# Mutating an antibody Fv against a DUF1934 domain-containing protein

Target, a DUF1934 domain-containing protein: MKRKVKISFQTTTFIQGQQPDAFSFDTEGDLYIKGSASYLRFKETHAHKQDVFSTMKWDGRELMLIRQGTIIMRQSFLAKEETYGRYVTPEASWETKARTDTLLVQLPTGAKQKGRIYVRYQFFLQGQLTGEHEIRLAVERIE

Starting antibody: VH: QITLKESGPTLVKPTQTLTLTCTFSGFSLLLFAVGVSWIRQPPGKALEWLASIYLFDLKYYNPSLKSRLTVTKDTSKNQVVLTMTNMDPVDTATYYCARVMRGVLTYWGQGTLVTVSS VL: DIQMTQSPSSLSTSVGDRVTITCRASQDVDNSLAWYQQKPGKAPKLLIYDAKTLFSGVASRFSGSGSGTDFTFTISSLQPEDVATYFCQQSYSIPDTFGQGTKLEIK

Predicted structure:
Amino acid sequence: MKRKVKISFQTTTFIQGQQPDAFSFDTEGDLYIKGSASYLRFKETHAHKQDVFSTMKWDGRELMLIRQGTIIMRQSFLAKEETYGRYVTPEASWETKARTDTLLVQLPTGAKQKGRIYVRYQFFLQGQLTGEHEIRLAVERIE
Amino acid sequence: QITLKESGPTLVKPTQTLTLTCTFSGFSLLLFAVGVSWIRQPPGKALEWLASIYLFDLKYYNPSLKSRLTVTKDTSKNQVVLTMTNMDPVDTATYYCARVMRGVLTYWGQGTLVTVSS
Amino acid sequence: DIQMTQSPSSLSTSVGDRVTITCRASQDVDNSLAWYQQKPGKAPKLLIYDAKTLFSGVASRFSGSGSGTDFTFTISSLQPEDVATYFCQQSYSIPDTFGQGTKLEIK
Repeated sequence: MKRKVKISFQTTTFIQGQQPDAFSFDTEGDLYIKGSASYLRFKETHAHKQDVFSTMKWDGRELMLIRQGTIIMRQSFLAKEETYGRYVTPEASWETKARTDTLLVQLPTGAKQKGRIYVRYQFFLQGQLTGEHEIRLAVERIE
Repeated sequence: QITLKESGPTLVKPTQTLTLTCTFSGFSLLLFAVGVSWIRQPPGKALEWLASIYLFDLKYYNPSLKSRLTVTKDTSKNQVVLTMTNMDPVDTATYYCARVMRGVLTYWGQGTLVTVSS
Repeated sequence: DIQMTQSPSSLSTSVGDRVTITCRASQDVDNSLAWYQQKPGKAPKLLIYDAKTLFSGVASRFSGSGSGTDFTFTISSLQPEDVATYFCQQSYSIPDTFGQGTKLEIK
């Protein structure tokens, strides 16, 4: 069953010796179950009508972030583990890695109206550490 | 703390090529959906967007100026470079670089006035 | 190109007054609309993005509303430090375009 949701999406970047840098946006999406996994699909507007459609797949242990559009990417997250991903542009393909410290996924399924996704991780692009990040989603059913 | 600073010549002759460098700190172009934009403001006039460059070398140019503009980045130096060819006196303006997130110009440099005159 | 038209072009009012500035887009820009403050000789400063979301560290007296083509920027109670020019900007369609600005002064 597919359910409509409101999503508050926030990213935070941590740089040692500086205040955290955060940016947020609100969007709407769909929450559905297929097989043993739950899927949260929503639109992220990149500038200039360059929409990116994001899917977060949750199977009870692994969170997979998939983005499709101007940028094609896949990155998984497992608590206390390193996982690999890939970014693809028209011009190049990039290997990525996430070293996940904390992963919490509570989707608004069944009788629950509110849920959240939280992931705190270090991110690597082509083997180079790019930063430490936090993704927060507040998810609320609207049906 | 996030900062950006424009550097380059303040006086350019007509037909010459302008090269401006934006040096920034407190963020990285290796972050998803983060980039640098170039904007100019002629004296007493509205702001005009020139170009944006995002992570993974995604580039956008103002179509009216696209044949004259090139934007590049050096992520190891936290620098973005704008090149604008065939300068004309009407291009006299304050040039800004700014951090862009999803089209939103979140932090701006102080700007640099570029005068085009013979 | 999407034209951004601001109204009024200038405004003189008193400390404590409510200030309202409008921005009209020539085409639908959804909620891809930002408001900037620019003081003389200074770079613009982001106040509001996505039409109504207050940027981090910005005072709560600033607010925005609207979607599509008609947008409103409000200062609930004008302060002396708010003397500036205010611009709207759309980032929905290339090229990104700015309003011509509204100069705000205190009587």

The site lay mostly on target strands. Phe23 and Phe25 offered an aromatic surface to CDR-H3, with acidic partners at Asp21 and Glu44. CDR-H1 reached Arg67 and Ile71, CDR-H2 met Tyr87, Trp94 and Leu125, and CDR-L3 held the loop bearing His48 and Lys49.

Antibody residues are labeled VH or VL and numbered sequentially along each chain; unlabeled residues belong to the target. All structures and binding effects were computed, and none was measured experimentally. Each mutant was compared with its parent, the best design up to that point.

## VH Gly35Tyr/Tyr54Gly/Leu58Asp

With VH Gly35Tyr/Tyr54Gly/Leu58Asp, engagement was predicted to be preserved. VH Gly54 gave up packing on His46, VH Asp58 lost packing on Thr70 and Ile71, and VH Tyr35 only grazed Ile71. The lost contacts were apparently dispensable or compensated.

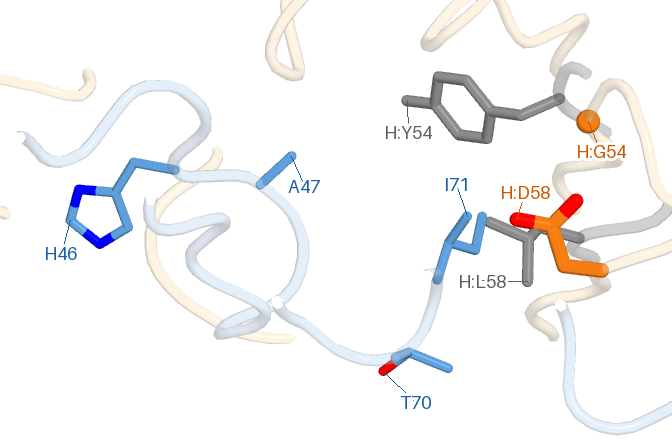
VH Leu58Asp/Tyr54Gly near His46, Thr70 and Ile71, with old side chains gray, new ones orange and target residues blue. Each close-up shows one of several predicted models, with close polar atoms joined by dashes; the discussion ignores those that don't recur across predictions.

## VH Gly103His and VL Ser93Tyr/Ile94Tyr

Were the antibody to take on VH Gly103His and VL Ser93Tyr/Ile94Tyr, a large loss of binding would be expected. The original residues lay along Ala47, His48 and Lys49. Three added rings may have crowded this stretch, but the mutant could not be placed reliably.

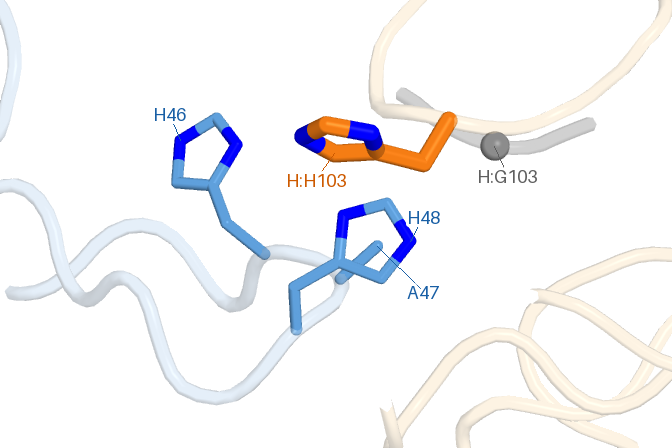
VH Gly103His beside His46, Ala47 and His48.

## VH Ser28Gly/Tyr54Arg and VL Ser91Met

Introducing VH Ser28Gly/Tyr54Arg and VL Ser91Met sharply decreased predicted affinity. In the parent, VH Ser28 brushed Thr130, VH Tyr54 rested on His46, and VL Ser91 shared a backbone hydrogen bond with His48. No dependable pose emerged to explain the loss.

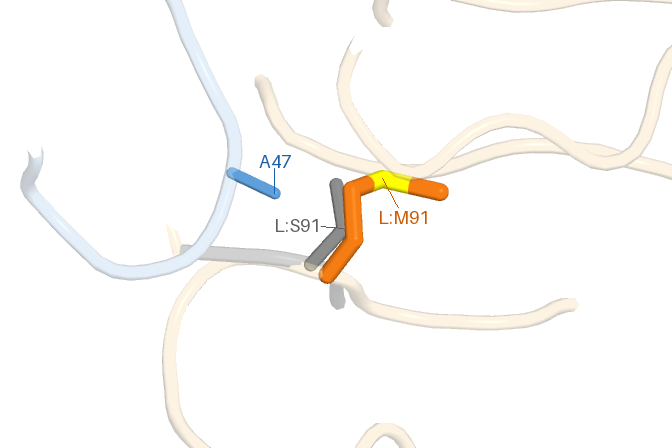
VL Ser91Met near Ala47.

## VL Tyr92Asp

VL Tyr92Asp was expected to preserve engagement. The aspartate kept the backbone hydrogen bond and packing with Lys49 and added a salt bridge, whose benefit may have been offset by the cost of stripping water from the charges.

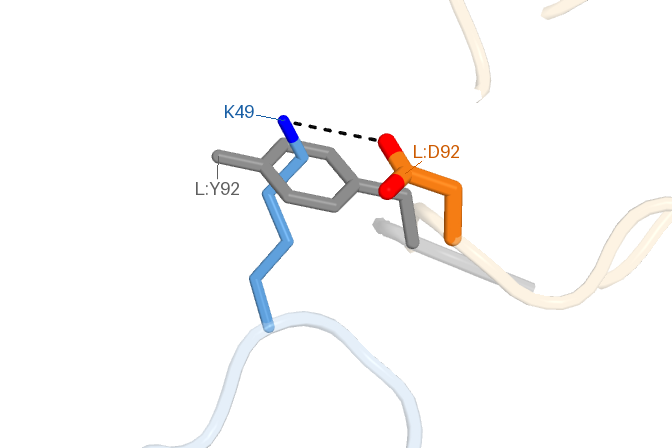
VL Tyr92Asp beside Lys49.

## VH Gly26Ala/Phe32Gln/Arg102Thr

The computed result of VH Gly26Ala/Phe32Gln/Arg102Thr was essentially no change in binding. VH Ala26 remained peripheral, while VH Thr102 lost the Glu44 salt bridge and packing on Phe23 and Phe25. VH Gln32 met those two rings instead of Arg67 and Ile71, possibly compensating.

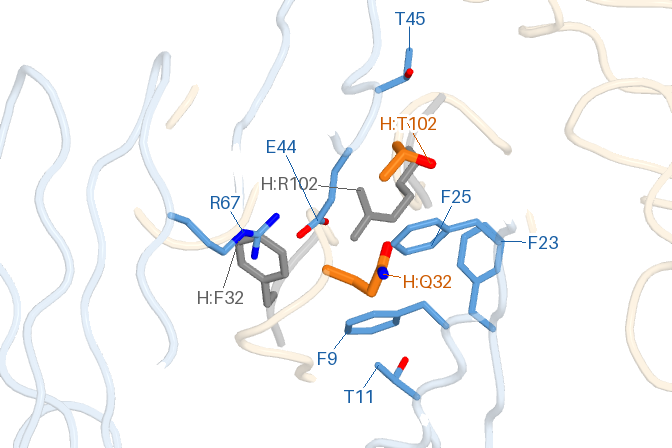
VH Phe32Gln/Arg102Thr among Phe23, Phe25, Glu44 and Arg67.

## VH Leu30Tyr and VL Tyr92Trp/Ile94Tyr

Introducing VH Leu30Tyr and VL Tyr92Trp/Ile94Tyr decreased predicted affinity. These enlarged the side chains contacting Thr130, Lys49 and His48, respectively. Bulk was a plausible problem, although the mutant's placement was uncertain.

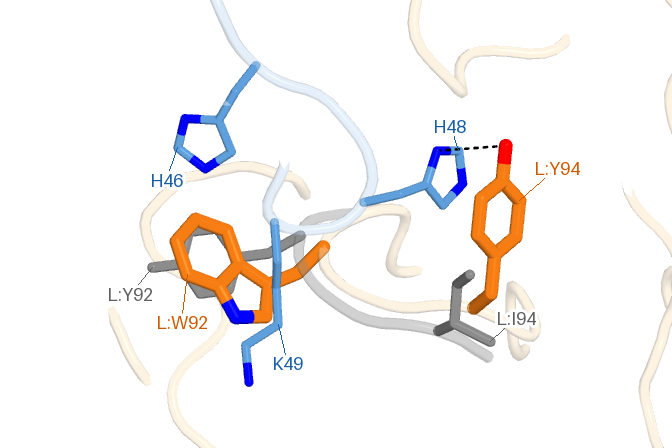
VL Tyr92Trp/Ile94Tyr near His46, His48 and Lys49.

## VH Phe27Met/Gly103Leu/Thr106Tyr

With VH Phe27Met/Gly103Leu/Thr106Tyr, engagement was predicted to be severely impaired. The parent residues had skimmed Ile15, skimmed Ala47 and packed against Phe23, respectively; the mutant had no trustworthy pose. This second setback involving VH Gly103 hinted at a need for glycine's size or flexibility, without isolating it.

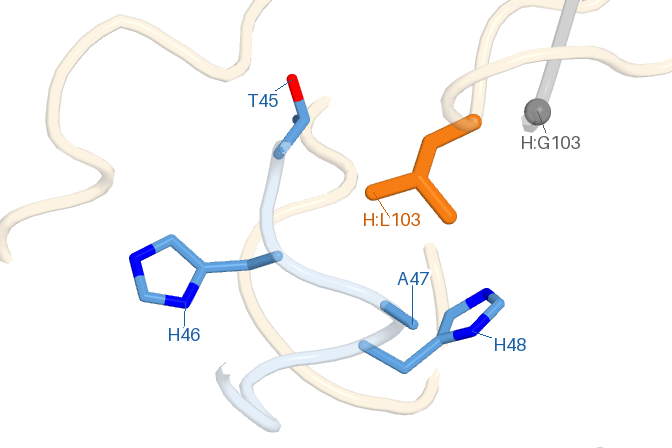
VH Gly103Leu beside Thr45, His46, Ala47 and His48.

## VH Leu58Pro

Were the antibody to adopt VH Leu58Pro, the expected result would be weaker binding. Leucine had rested on Thr70 and Ile71, and the new contacts were unresolved. Since aspartate had been tolerated in combination, proline's backbone constraint seemed a likelier cause than lost packing.

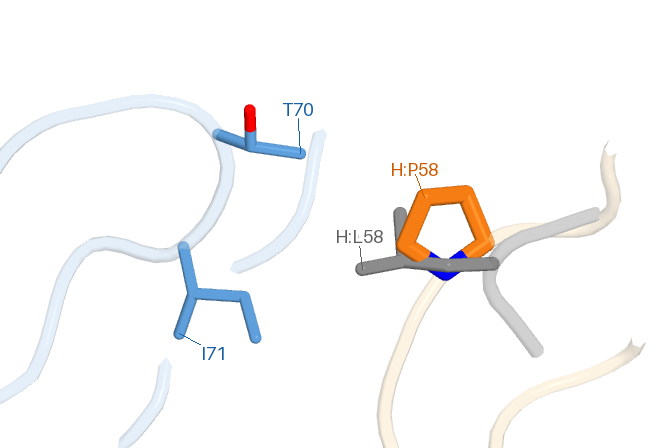
VH Leu58Pro laid onto the parent's pose near Thr70 and Ile71.

## VH Phe32Gly

Introducing VH Phe32Gly lowered predicted affinity. It removed the ring lying against Arg67 and Ile71 and left the pose uncertain. Unlike the earlier glutamine, glycine offered no side chain for alternative contacts, and it may also have loosened CDR-H1.

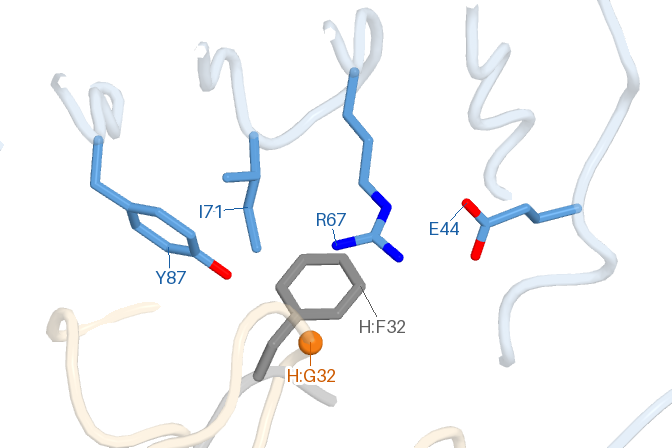
VH Phe32Gly near Glu44, Arg67, Ile71 and Tyr87.

## VH Arg102Tyr

With VH Arg102Tyr, engagement was predicted to be greatly enhanced, and this mutant became the parent. Tyrosine retained contact with Phe23 and Phe25, added packing on Glu44 and Thr45, and replaced the Glu44 salt bridge with a hydrogen bond. A neutral ring with a polar tip probably suited this mixed surface, covering the aromatics without burying a positive charge.

Elsewhere, VH Tyr54 shifted from His46 to His48, VH Leu55 gained contact with Tyr87, and VL Tyr49 lost one hydrogen bond to Ser24.

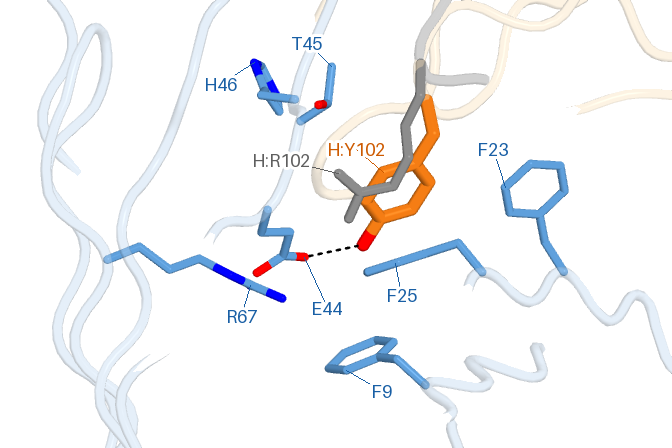
VH Arg102Tyr among Phe23, Phe25, Glu44 and Thr45.

## VL Tyr92Asp on the VH Tyr102 parent

Repeating VL Tyr92Asp produced no appreciable change in modeled binding. The tyrosine now only grazed His48 and Lys49. Aspartate restored the backbone hydrogen bond to Lys49, evidently too little to matter alone.

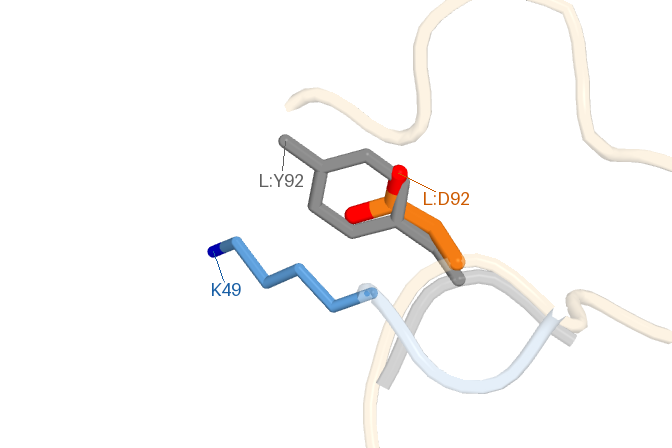
VL Tyr92Asp next to Lys49.

## VH Ala33Asn/Met101Val and VL Tyr49Leu

Introducing VH Ala33Asn/Met101Val and VL Tyr49Leu greatly decreased predicted affinity. VH Asn33 lost alanine's packing and backbone hydrogen bond to His46, and VL Leu49 lost the bond to the Ser24 backbone. VH Val101 and VL Leu49 still met Phe23, suggesting that the missing polar anchors contributed.

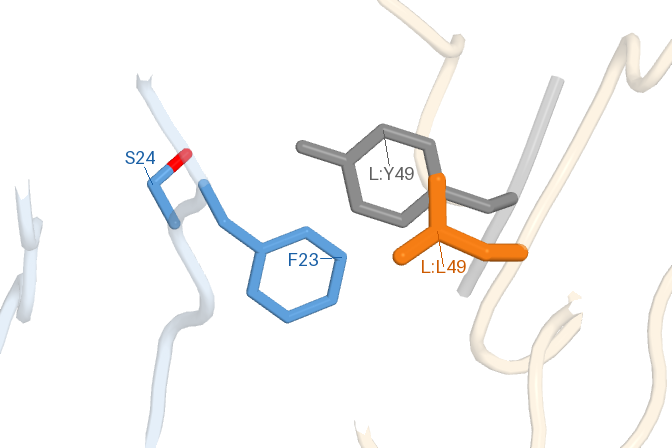
VL Tyr49Leu beside Phe23 and Ser24.

## VH Ala33Gly/Tyr54Gly and VL Tyr92Gly

Engagement was expected to hold steady with VH Ala33Gly/Tyr54Gly and VL Tyr92Gly. All three positions lost their contacts along His46 to Lys49, while VH Tyr60 gained a hydrogen bond to Gln50. The contacts did not readily explain this tolerance, which cautioned against blaming the previous loss on the His46 bond alone.

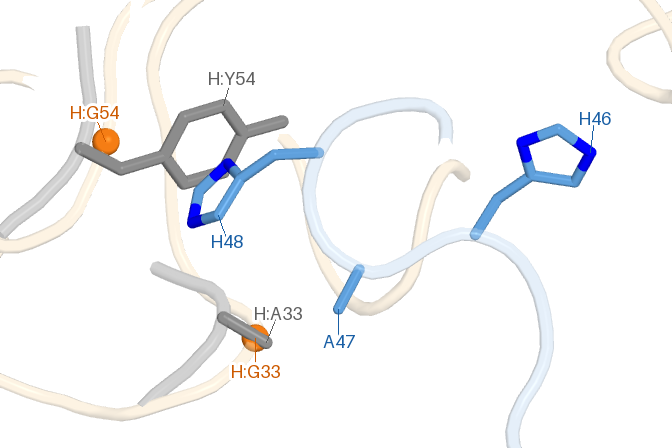
VH Tyr54Gly/Ala33Gly near His46, Ala47 and His48.

## VH Phe32Lys

Were the parent to take on VH Phe32Lys, the predicted result would be much weaker binding. Phenylalanine had touched Glu44, His46, Arg67 and Ile71, whereas lysine packed only against Met73. VH Tyr102 also exchanged its Glu44 contacts for His46. A positive charge near Arg67 may have unsettled both antibody residues.

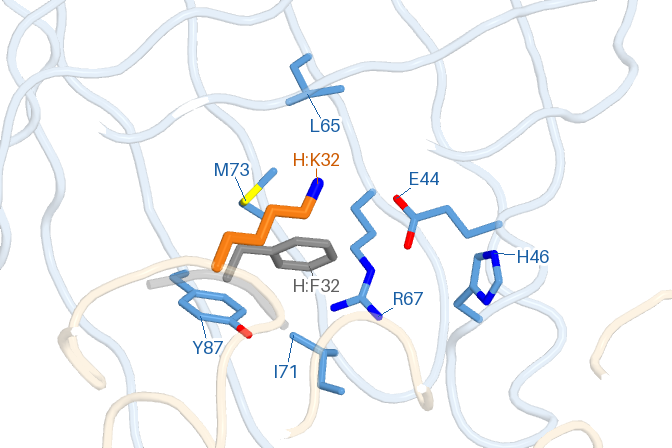
VH Phe32Lys among Glu44, His46, Arg67, Ile71 and Met73.

## VH Tyr54Ser/Met101Phe and VL Ser93Tyr

Introducing VH Tyr54Ser/Met101Phe and VL Ser93Tyr reduced computed affinity. VH Phe101 reached Thr11 as well as Phe23, and VL Tyr93 leaned on Lys49. However, VH Ser54 abandoned Ala47 and His48, and VH Tyr60 also lost His48. Because glycine had twice been tolerated at VH position 54, removing that ring was an insufficient explanation.

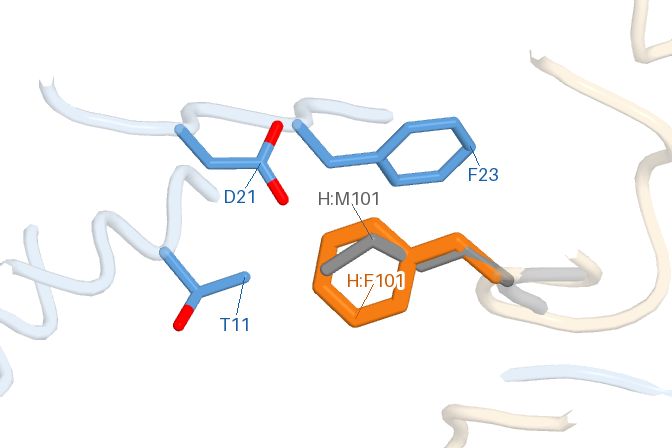
VH Met101Phe near Thr11, Asp21 and Phe23.

## VH Leu58Lys and VL Ser91Arg/Tyr92Asp

With VH Leu58Lys and VL Ser91Arg/Tyr92Asp, engagement was predicted to be enhanced, and all three mutations were carried forward. Glancing loop contacts became firmer: VL Arg91 formed a backbone hydrogen bond with His48, while VL Asp92 held Lys49 through a backbone bond, packing and a salt bridge. VH Lys58 kept the Ile71 contact, presumably through its aliphatic stem, and VH Phe56 joined it there.

VL Tyr92Asp alone had been neutral, so the gain probably required at least one of its companions.

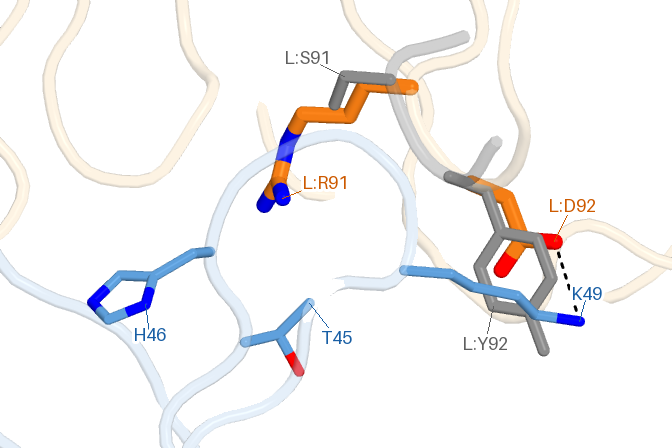
VL Tyr92Asp/Ser91Arg near Thr45, His46 and Lys49.

## VH Leu31Ala/Val104Ala and VL Asp92Asn

The modeled result of VH Leu31Ala/Val104Ala and VL Asp92Asn was weaker binding. VH Ala31 no longer reached His133, although VH Ala104 still met Phe23. VL Asn92 stayed against Lys49 but lost the salt bridge and backbone bond. Both the packing and polar losses could have contributed.

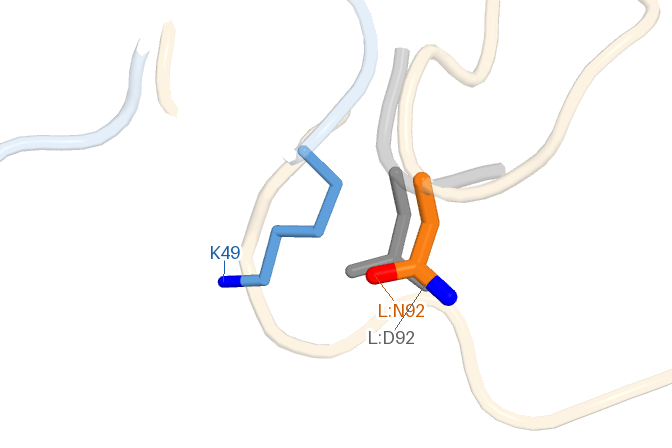
VL Asp92Asn beside Lys49.

## The resulting antibody

The best design combined VH Leu58Lys/Arg102Tyr with VL Ser91Arg/Tyr92Asp. Its interface was modeled with confidence, and its predicted binding was far stronger than that of the starting antibody.

Final sequence: VH: QITLKESGPTLVKPTQTLTLTCTFSGFSLLLFAVGVSWIRQPPGKALEWLASIYLFDKKYYNPSLKSRLTVTKDTSKNQVVLTMTNMDPVDTATYYCARVMYGVLTYWGQGTLVTVSS VL: DIQMTQSPSSLSTSVGDRVTITCRASQDVDNSLAWYQQKPGKAPKLLIYDAKTLFSGVASRFSGSGSGTDFTFTISSLQPEDVATYFCQQRDSIPDTFGQGTKLEIK

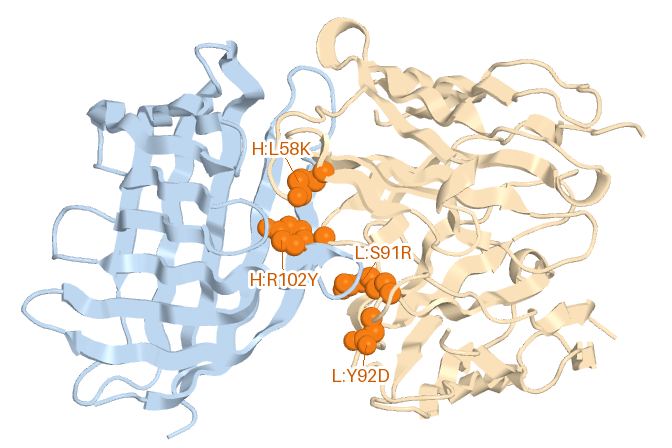
The whole final complex, with the target pale blue, the antibody pale orange and the side chains changed from the start as orange spheres.

## What this target wants from a binder

The predictions most clearly favored tyrosine at VH position 102, with its ring against Phe23 and Phe25 and a hydrogen bond to Glu44. VH Met101, VH Val104, VH Thr106 and VL Tyr49 completed the packing around Phe23. They also favored keeping VH Phe32 against Arg67. The aromatic VH Phe56 on the Tyr87 and Trp94 patch and the basic VH Arg99 at Asp21 were part of the interface, though never varied.

At His48 and Lys49, the favored arrangement joined backbone hydrogen bonds from VL Arg91 and VL Asp92 with an acidic partner for the lysine, a benefit seen only in the combination that included VH Lys58.

The predictions disfavored glycine or lysine at VH position 32 and proline at VH position 58. Enlarging VH Gly103, placing tyrosine at VL position 94 and replacing VL Tyr49 with leucine also looked risky, although that evidence came only from combined mutations.